Designing a minibinder against a bacterial ferredoxin

Target ferredoxin: MSDLCTISFPATDYPPLTLQPHQNLSEHLTIQNSPVLFGCRTGICGTCLVEVFGEISPPQLDEQEMLETLAPQQPNARLACQLNCTKNIEIRRLEK

Starting binder: SLSPSAKVDFVSEALLRFRRRVREGEGDPKELLREFRRKVRKVIRDAEIERDFDEILNQDLSAKEIKKKGIILAQKIVKKIMAQ

Backbone model:
Amino acid sequence: MSDLCTISFPATDYPPLTLQPHQNLSEHLTIQNSPVLFGCRTGICGTCLVEVFGEISPPQLDEQEMLETLAPQQPNARLACQLNCTKNIEIRRLEK
Amino acid sequence: SLSPSAKVDFVSEALLRFRRRVREGEGDPKELLREFRRKVRKVIRDAEIERDFDEILNQDLSAKEIKKKGIILAQKIVKKIMAQ
């Protein structure tokens, strides 16, 4: 059995989702199965801005620069369209 | 003519080049922003966007501030393209 990535959405009615490792969240999360919204999918519009908890690779320099601009002082903020699922994580909407 | 998604890709690539060059000190930040503006003009013509560029270019701003304002403006540009 390959290792699976489980994404949970605490404080919502959405049940956890299971993805294969390294699958991109934007290709599998929809308005039907997650609270996450996607827009441009290129990492600049901010529609997919979320909080992520758990083991996940740190943002690359270009994403980090966007996060410093769009979500300052939010240490767990990520752009969900830039994420690949590798380990079990929790995702919450980032209220702004 | 480009699709909205292709226009967004084009703006995103232009923004990445602008951001990288400002971060690495590869030119005058305002000239780099003018280069970004010229690329944006290829995919969208919008009077509000033009005024926003003018506003940034007419201020006495640090390289970091110009980069930050360029990112915020690019967010608005992409949202306008996607709303078409």

All structures and outcomes here are computed predictions, and none has been measured at the bench.

Round 1. With I71M and I72V in helix 4 of the starting binder, predicted binding is reduced. Ile71 originally rests against the target's Glu65, Met66 and Thr69, and Ile72 against Thr69. The variant cannot be placed reliably, so its contacts are unknown. A flexible methionine and a shorter valine may fit this helical surface less snugly.

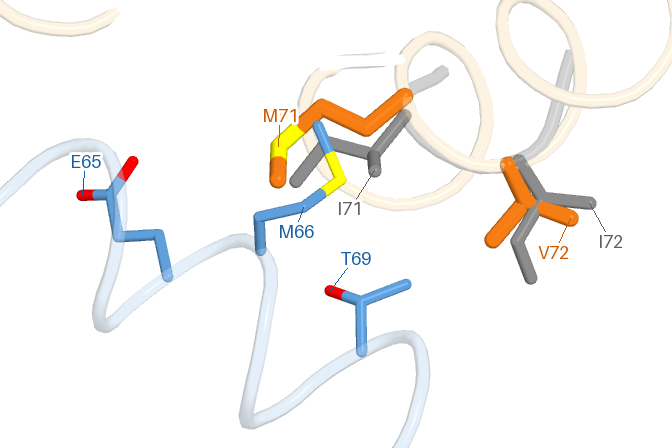
I71M and I72V near the target's Glu65, Met66 and Thr69, with old side chains gray, new ones orange and target residues blue. In every panel, a dashed line is a polar contact in that particular model; a bond that most other predictions lack is treated as absent in the text.

Round 2. Together, D9L and I71K are predicted to destabilize the complex severely. The binder's Asp9, in helix 1, only grazes the target's Thr42, whereas Ile71 is well engaged. Again no dependable pose emerges. Putting a charge against the target's nonpolar Met66 could be costly, though D9L may share the blame.

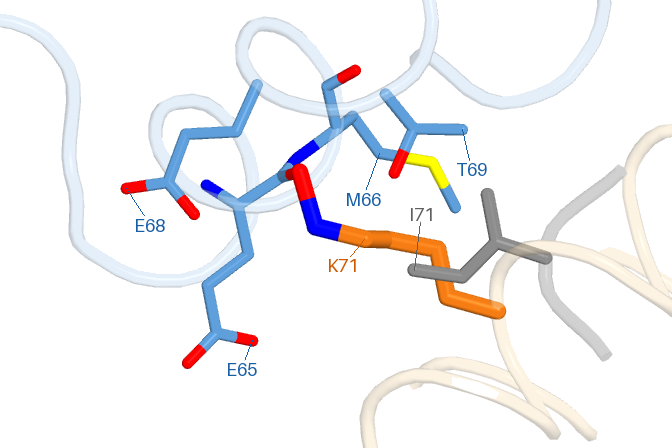
I71K beside the target's Glu65, Met66, Glu68 and Thr69.

Round 3. R23E, in helix 1, leaves predicted binding essentially unchanged. Arg23 forms salt bridges with the target's Asp62 and Glu65, while the new glutamate puts a like charge near Glu65. The binder's Arg19 and Lys67 also lose contacts, but its Gln75 and Val78 reach the target's Gly46 and Thr47, respectively, perhaps compensating. The starting design remains the incumbent, the best so far.

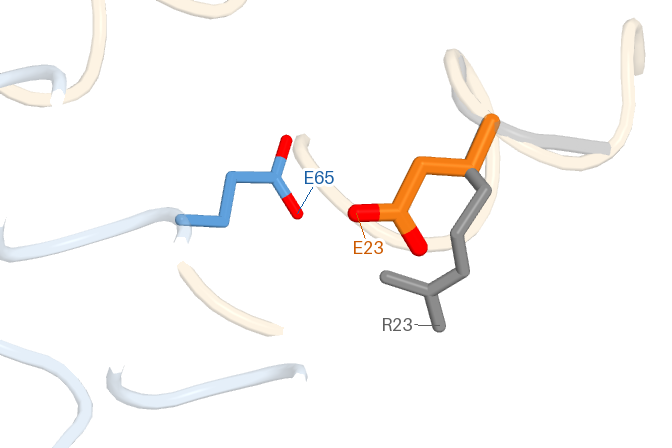
R23E near the target's Glu65, with the old binder overlaid on the new pose.

Round 4. The pair R19M and R23Q ranks worse. In the incumbent, Arg19 hydrogen-bonds to the backbone of the target's Asp62, pairs with Glu65 and leans on Met66. The variant has no trustworthy pose. Since Arg23 tolerates even a charge reversal, Arg19 is the likelier loss, although removing both charges facing this acidic patch may be what matters.

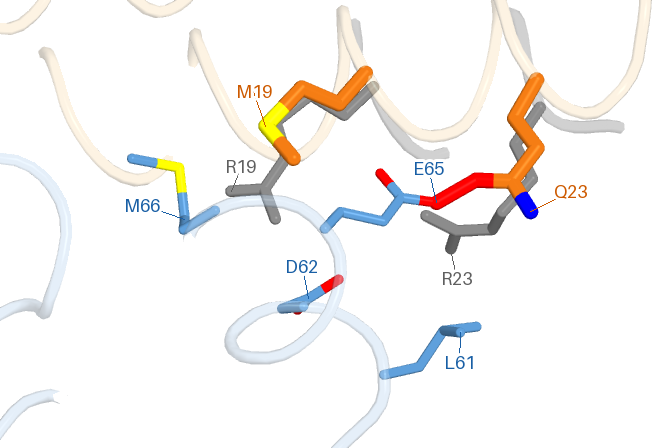
R19M and R23Q with the target's Leu61, Asp62, Glu65 and Met66.

Round 5. Q75K, in helix 4, improves predicted binding. Gln75 hydrogen-bonds to the backbone of the target's Cys45 and touches Cys45 and Leu70. Lysine instead lies along Gly46, Thr47 and Leu70 and forms a salt bridge with Glu95, as the binder's Lys79 now does too. The binder's Lys68 and Val78 also gain packing. Lysine's long nonpolar stem and charged tip plausibly suit this spot, and the variant becomes the incumbent.

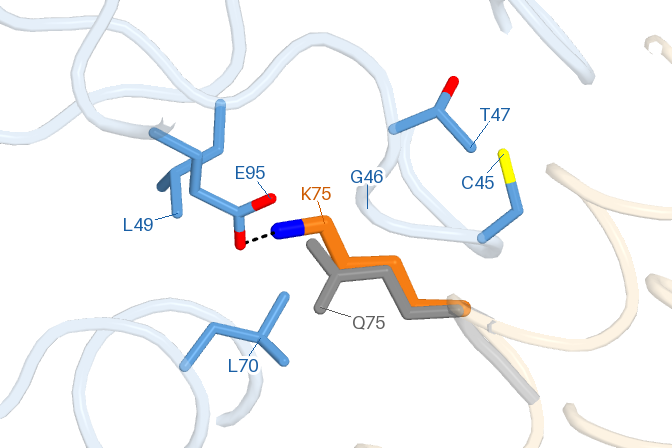
Q75K with the target's Cys45, Gly46, Thr47, Leu70 and Glu95, the old binder overlaid on the new pose.

Round 6. Under K75Q and M82A, the modelled interface deteriorates sharply. Glutamine recovers its backbone hydrogen bond, but the pose shifts and both salt bridges to the target's Glu95 vanish. Met82, in helix 4, covers the target's Leu37, Phe38 and Gly39, while alanine makes no lasting contact. The drop exceeds the gain from Q75K, suggesting that shortening Met82 carries its own cost.

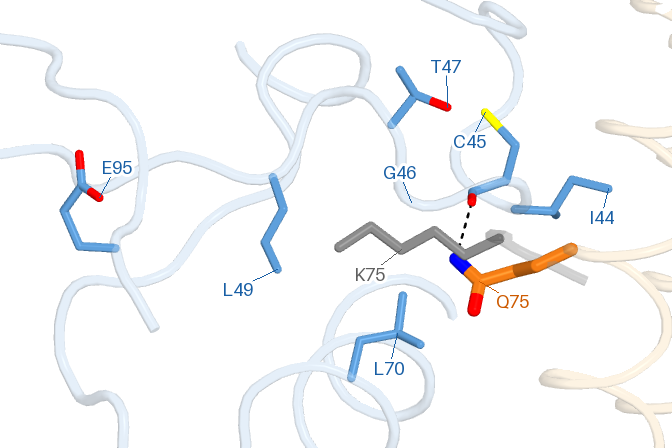
K75Q among the target's Cys45, Gly46, Thr47, Leu70 and Glu95.

Round 7. Combining L16Y with K75S is predicted to be harmless, but no advance. In a shifted pose, binder position 16 on helix 1 trades the target's Ile44 for Asp62. Ser75 hydrogen-bonds to the Cys45 backbone, giving up lysine's bridge to Glu95, and the binder's Ser12 gains a hydrogen bond to Thr42. Lysine is evidently replaceable in this combination, but the incumbent keeps it.

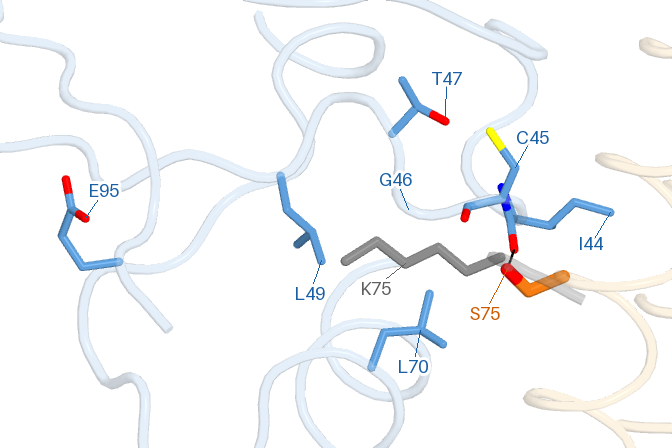
K75S near the target's Cys45, Gly46, Thr47, Leu70 and Glu95.

Round 8. L15Y with R23Q ranks far worse. The incumbent's Leu15, in helix 1, sits against the target's Ile44, and Arg23 pairs with Glu65. The variant's placement is too uncertain to interpret. Given the tolerance of R23E, suspicion falls on the tyrosine, whose hydroxyl may be poorly accommodated beside a hydrophobic side chain.

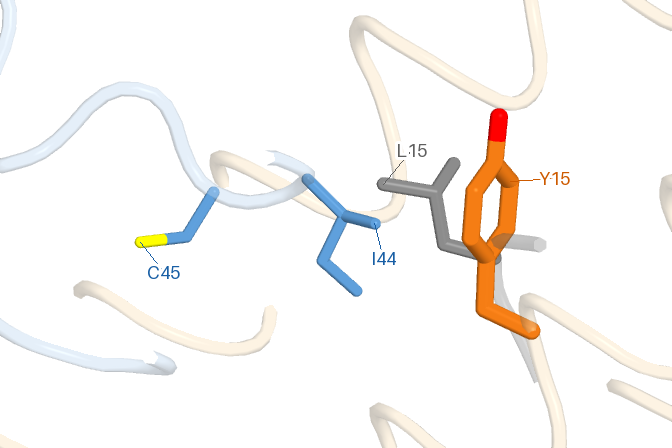
L15Y next to the target's Ile44 and Cys45.

Round 9. Predicted binding is greatly reduced by K68F and I71L, both in helix 4. Beforehand, Lys68 touches the target's Thr69, and Ile71 nestles against Met66, Thr69 and Leu70. Afterwards there is no credible pose. Leucine is as hydrophobic as isoleucine but branches differently, so shape may matter here, though the bulky phenylalanine could equally be responsible.

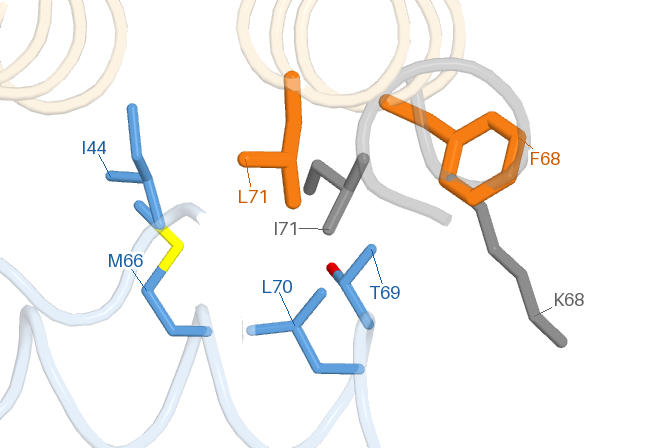
I71L and K68F with the target's Ile44, Met66, Thr69 and Leu70.

Round 10. S12I and R19Y, both in helix 1, are predicted to be very harmful. The incumbent's small Ser12 lies against the target's Ile44, while Arg19 engages Asp62, Glu65 and Met66. No reliable complex is modelled. Isoleucine may crowd the target's loop, and tyrosine, like methionine earlier, cannot supply arginine's salt bridge.

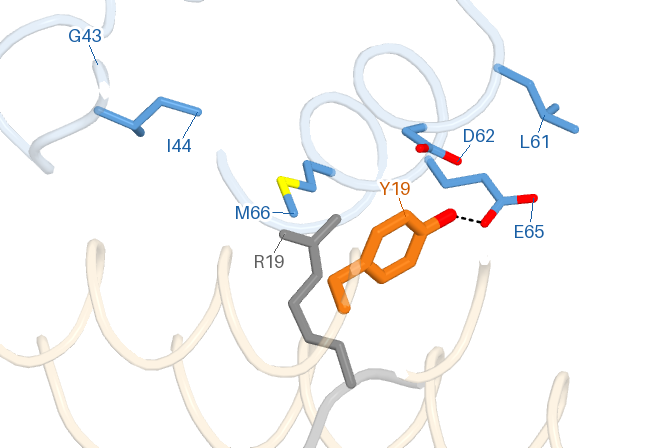
R19Y near the target's Ile44, Asp62, Glu65 and Met66.

Round 11. With L15F and R21A in helix 1, the modelled interface improves. Leu15 reaches only the target's Ile44, whereas phenylalanine spans Ile44 and Met66. The pose adjusts, moving the binder's Ser12 to hydrogen-bond with Thr42 and its Leu16 onto Asp62. Binder position 21 has no persistent contact either way, so the larger ring, lacking tyrosine's hydroxyl, is the probable but unisolated cause. Both changes enter the incumbent.

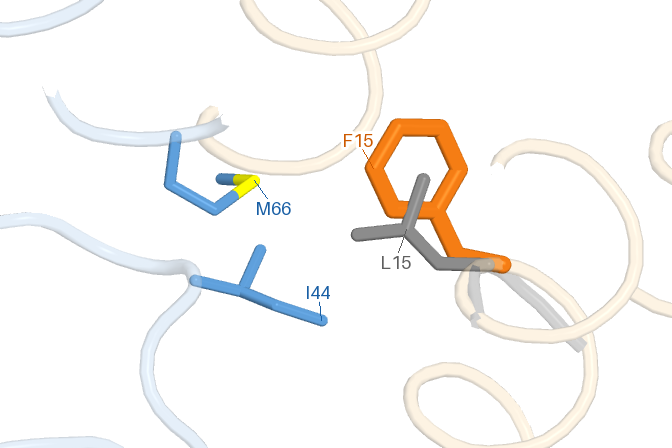
L15F with the target's Ile44 and Met66, the old binder overlaid on the new pose.

Round 12. A47S, in the binder's helix 3, makes no appreciable difference to predicted binding. Neither alanine nor serine keeps contact with the target, so the added hydroxyl presumably has nothing to offer the interface. The incumbent stands.

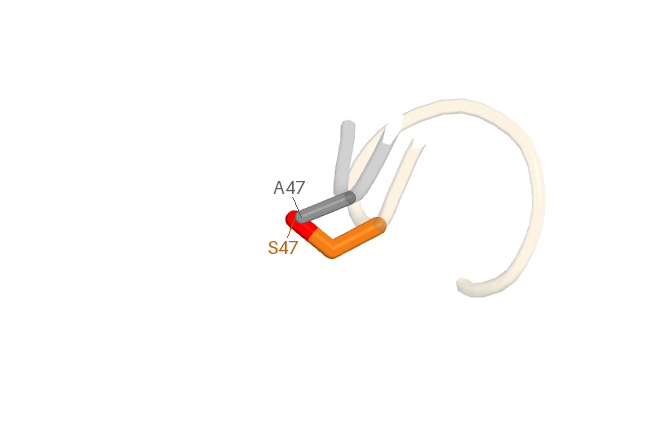
The binder's A47S, with no target residue near enough to draw.

Round 13. The changes K68H and M82V are predicted to destabilize the complex. His68 keeps lysine's packing on the target's Thr69 and adds a hydrogen bond. Val82, however, loses methionine's hold on the target's Gly39, Cys40 and Cys45, and the binder's Arg19 loses its hydrogen bond to Asp62. As with alanine, the side chain at 82 seems too short, even though the binder's Val78 picks up Cys45.

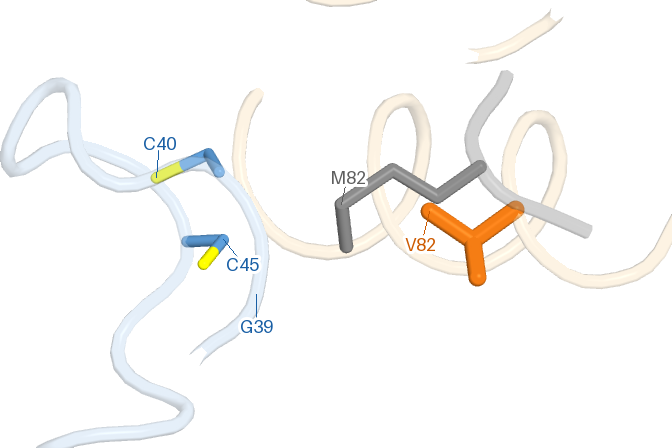
M82V facing the target's Gly39, Cys40 and Cys45.

Round 14. F15L plus A74Q ranks much worse than the incumbent. Leu15 retains the target's Ile44 but lets go of Met66. In helix 4, Gln74 only brushes Ile44, as alanine does. Elsewhere, the binder's Arg19 loses its salt bridge to Asp62 and its Ile71 leaves Leu70. This supports a role for the phenylalanine ring, although the larger glutamine may contribute.

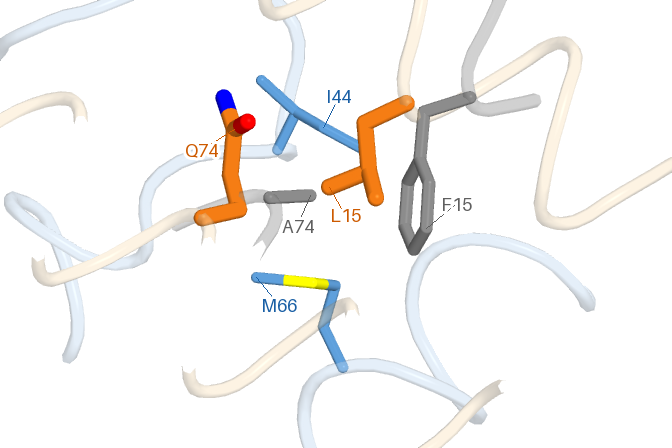
F15L and A74Q near the target's Ile44 and Met66.

Round 15. I72L and K79L, in helix 4, are predicted to be helpful. Position 72 still touches the target's Thr69 and position 79 still touches Cys45, so the contacts do not explain the gain. Leucine favors helices more than isoleucine does, and may suit Cys45 better than charged lysine. The incumbent takes both changes.

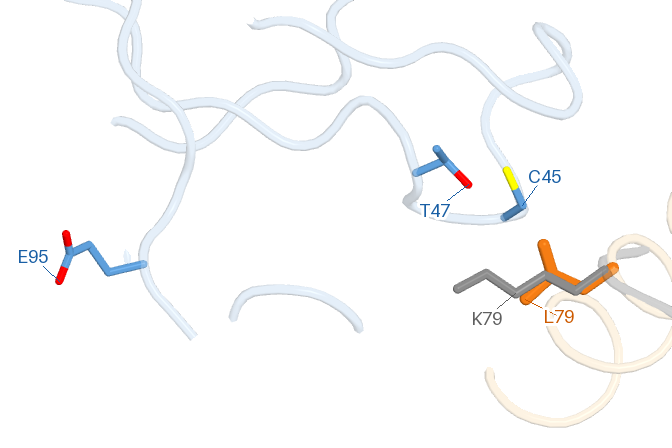
K79L with the target's Cys45, Thr47 and Glu95.

Round 16. After I71M and L72E, the modelled interface deteriorates markedly. Met71 keeps the target's Met66 and Thr69 but loses Leu70, and Glu72 abandons leucine's contact with Thr69. The binder's Phe15, Val78 and Leu79 also lose packing, suggesting that the disturbance spreads across both helices. Neither change is kept.

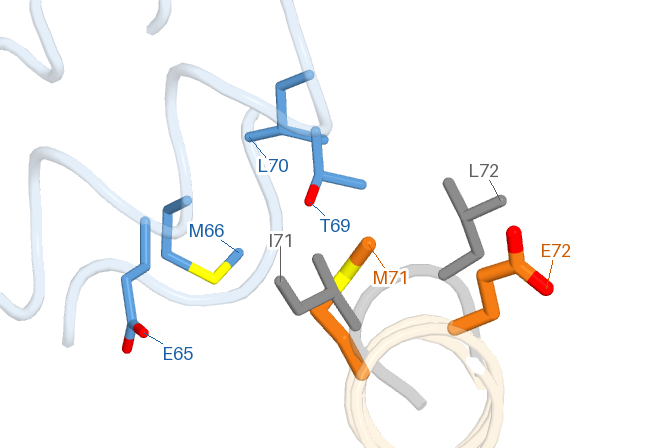
I71M and L72E beside the target's Glu65, Met66, Thr69 and Leu70.

The best design overall comes from round 15 and carries L15F, R21A, I72L, Q75K and K79L. It ranks far better than the start, with a confidently predicted interface.

Final binder: SLSPSAKVDFVSEAFLRFRRAVREGEGDPKELLREFRRKVRKVIRDAEIERDFDEILNQDLSAKEIKKKGILLAKKIVLKIMAQ

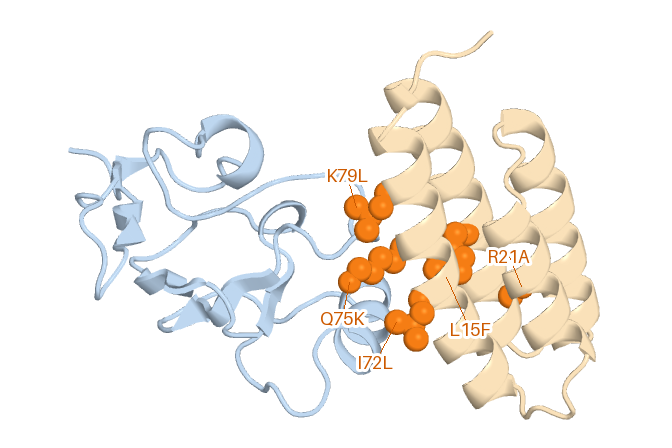
The final complex, with the target pale blue, the binder pale orange and side chains that differ from the start as orange spheres.

For this target, the predictions favor nonpolar packing from binder helices 1 and 4, with positive charge alongside. Phe15 spans the target's Ile44 and Met66, and Ile71 fits against Met66, Thr69 and Leu70, with Leu72 also on Thr69. The target's loop from Gly39 to Cys45 appears to suit a long side chain such as Met82, supported by the binder's Val8, Val78 and Leu79, and a small polar Ser12 to hydrogen-bond with Thr42.

At the target's acidic Asp62 and Glu65, the predictions favor keeping Arg19, while neighboring Arg23 is more forgiving. Lysine is preferred to glutamine at binder position 75, although in the final model it rests on Cys45 without the earlier bridge to Glu95.

The predictions argue against shortening Met82, replacing Ile71, removing the charge at 19, or placing tyrosine at 15 or glutamate at 72. Each of these is tested only alongside another change, so these cautions remain inferences.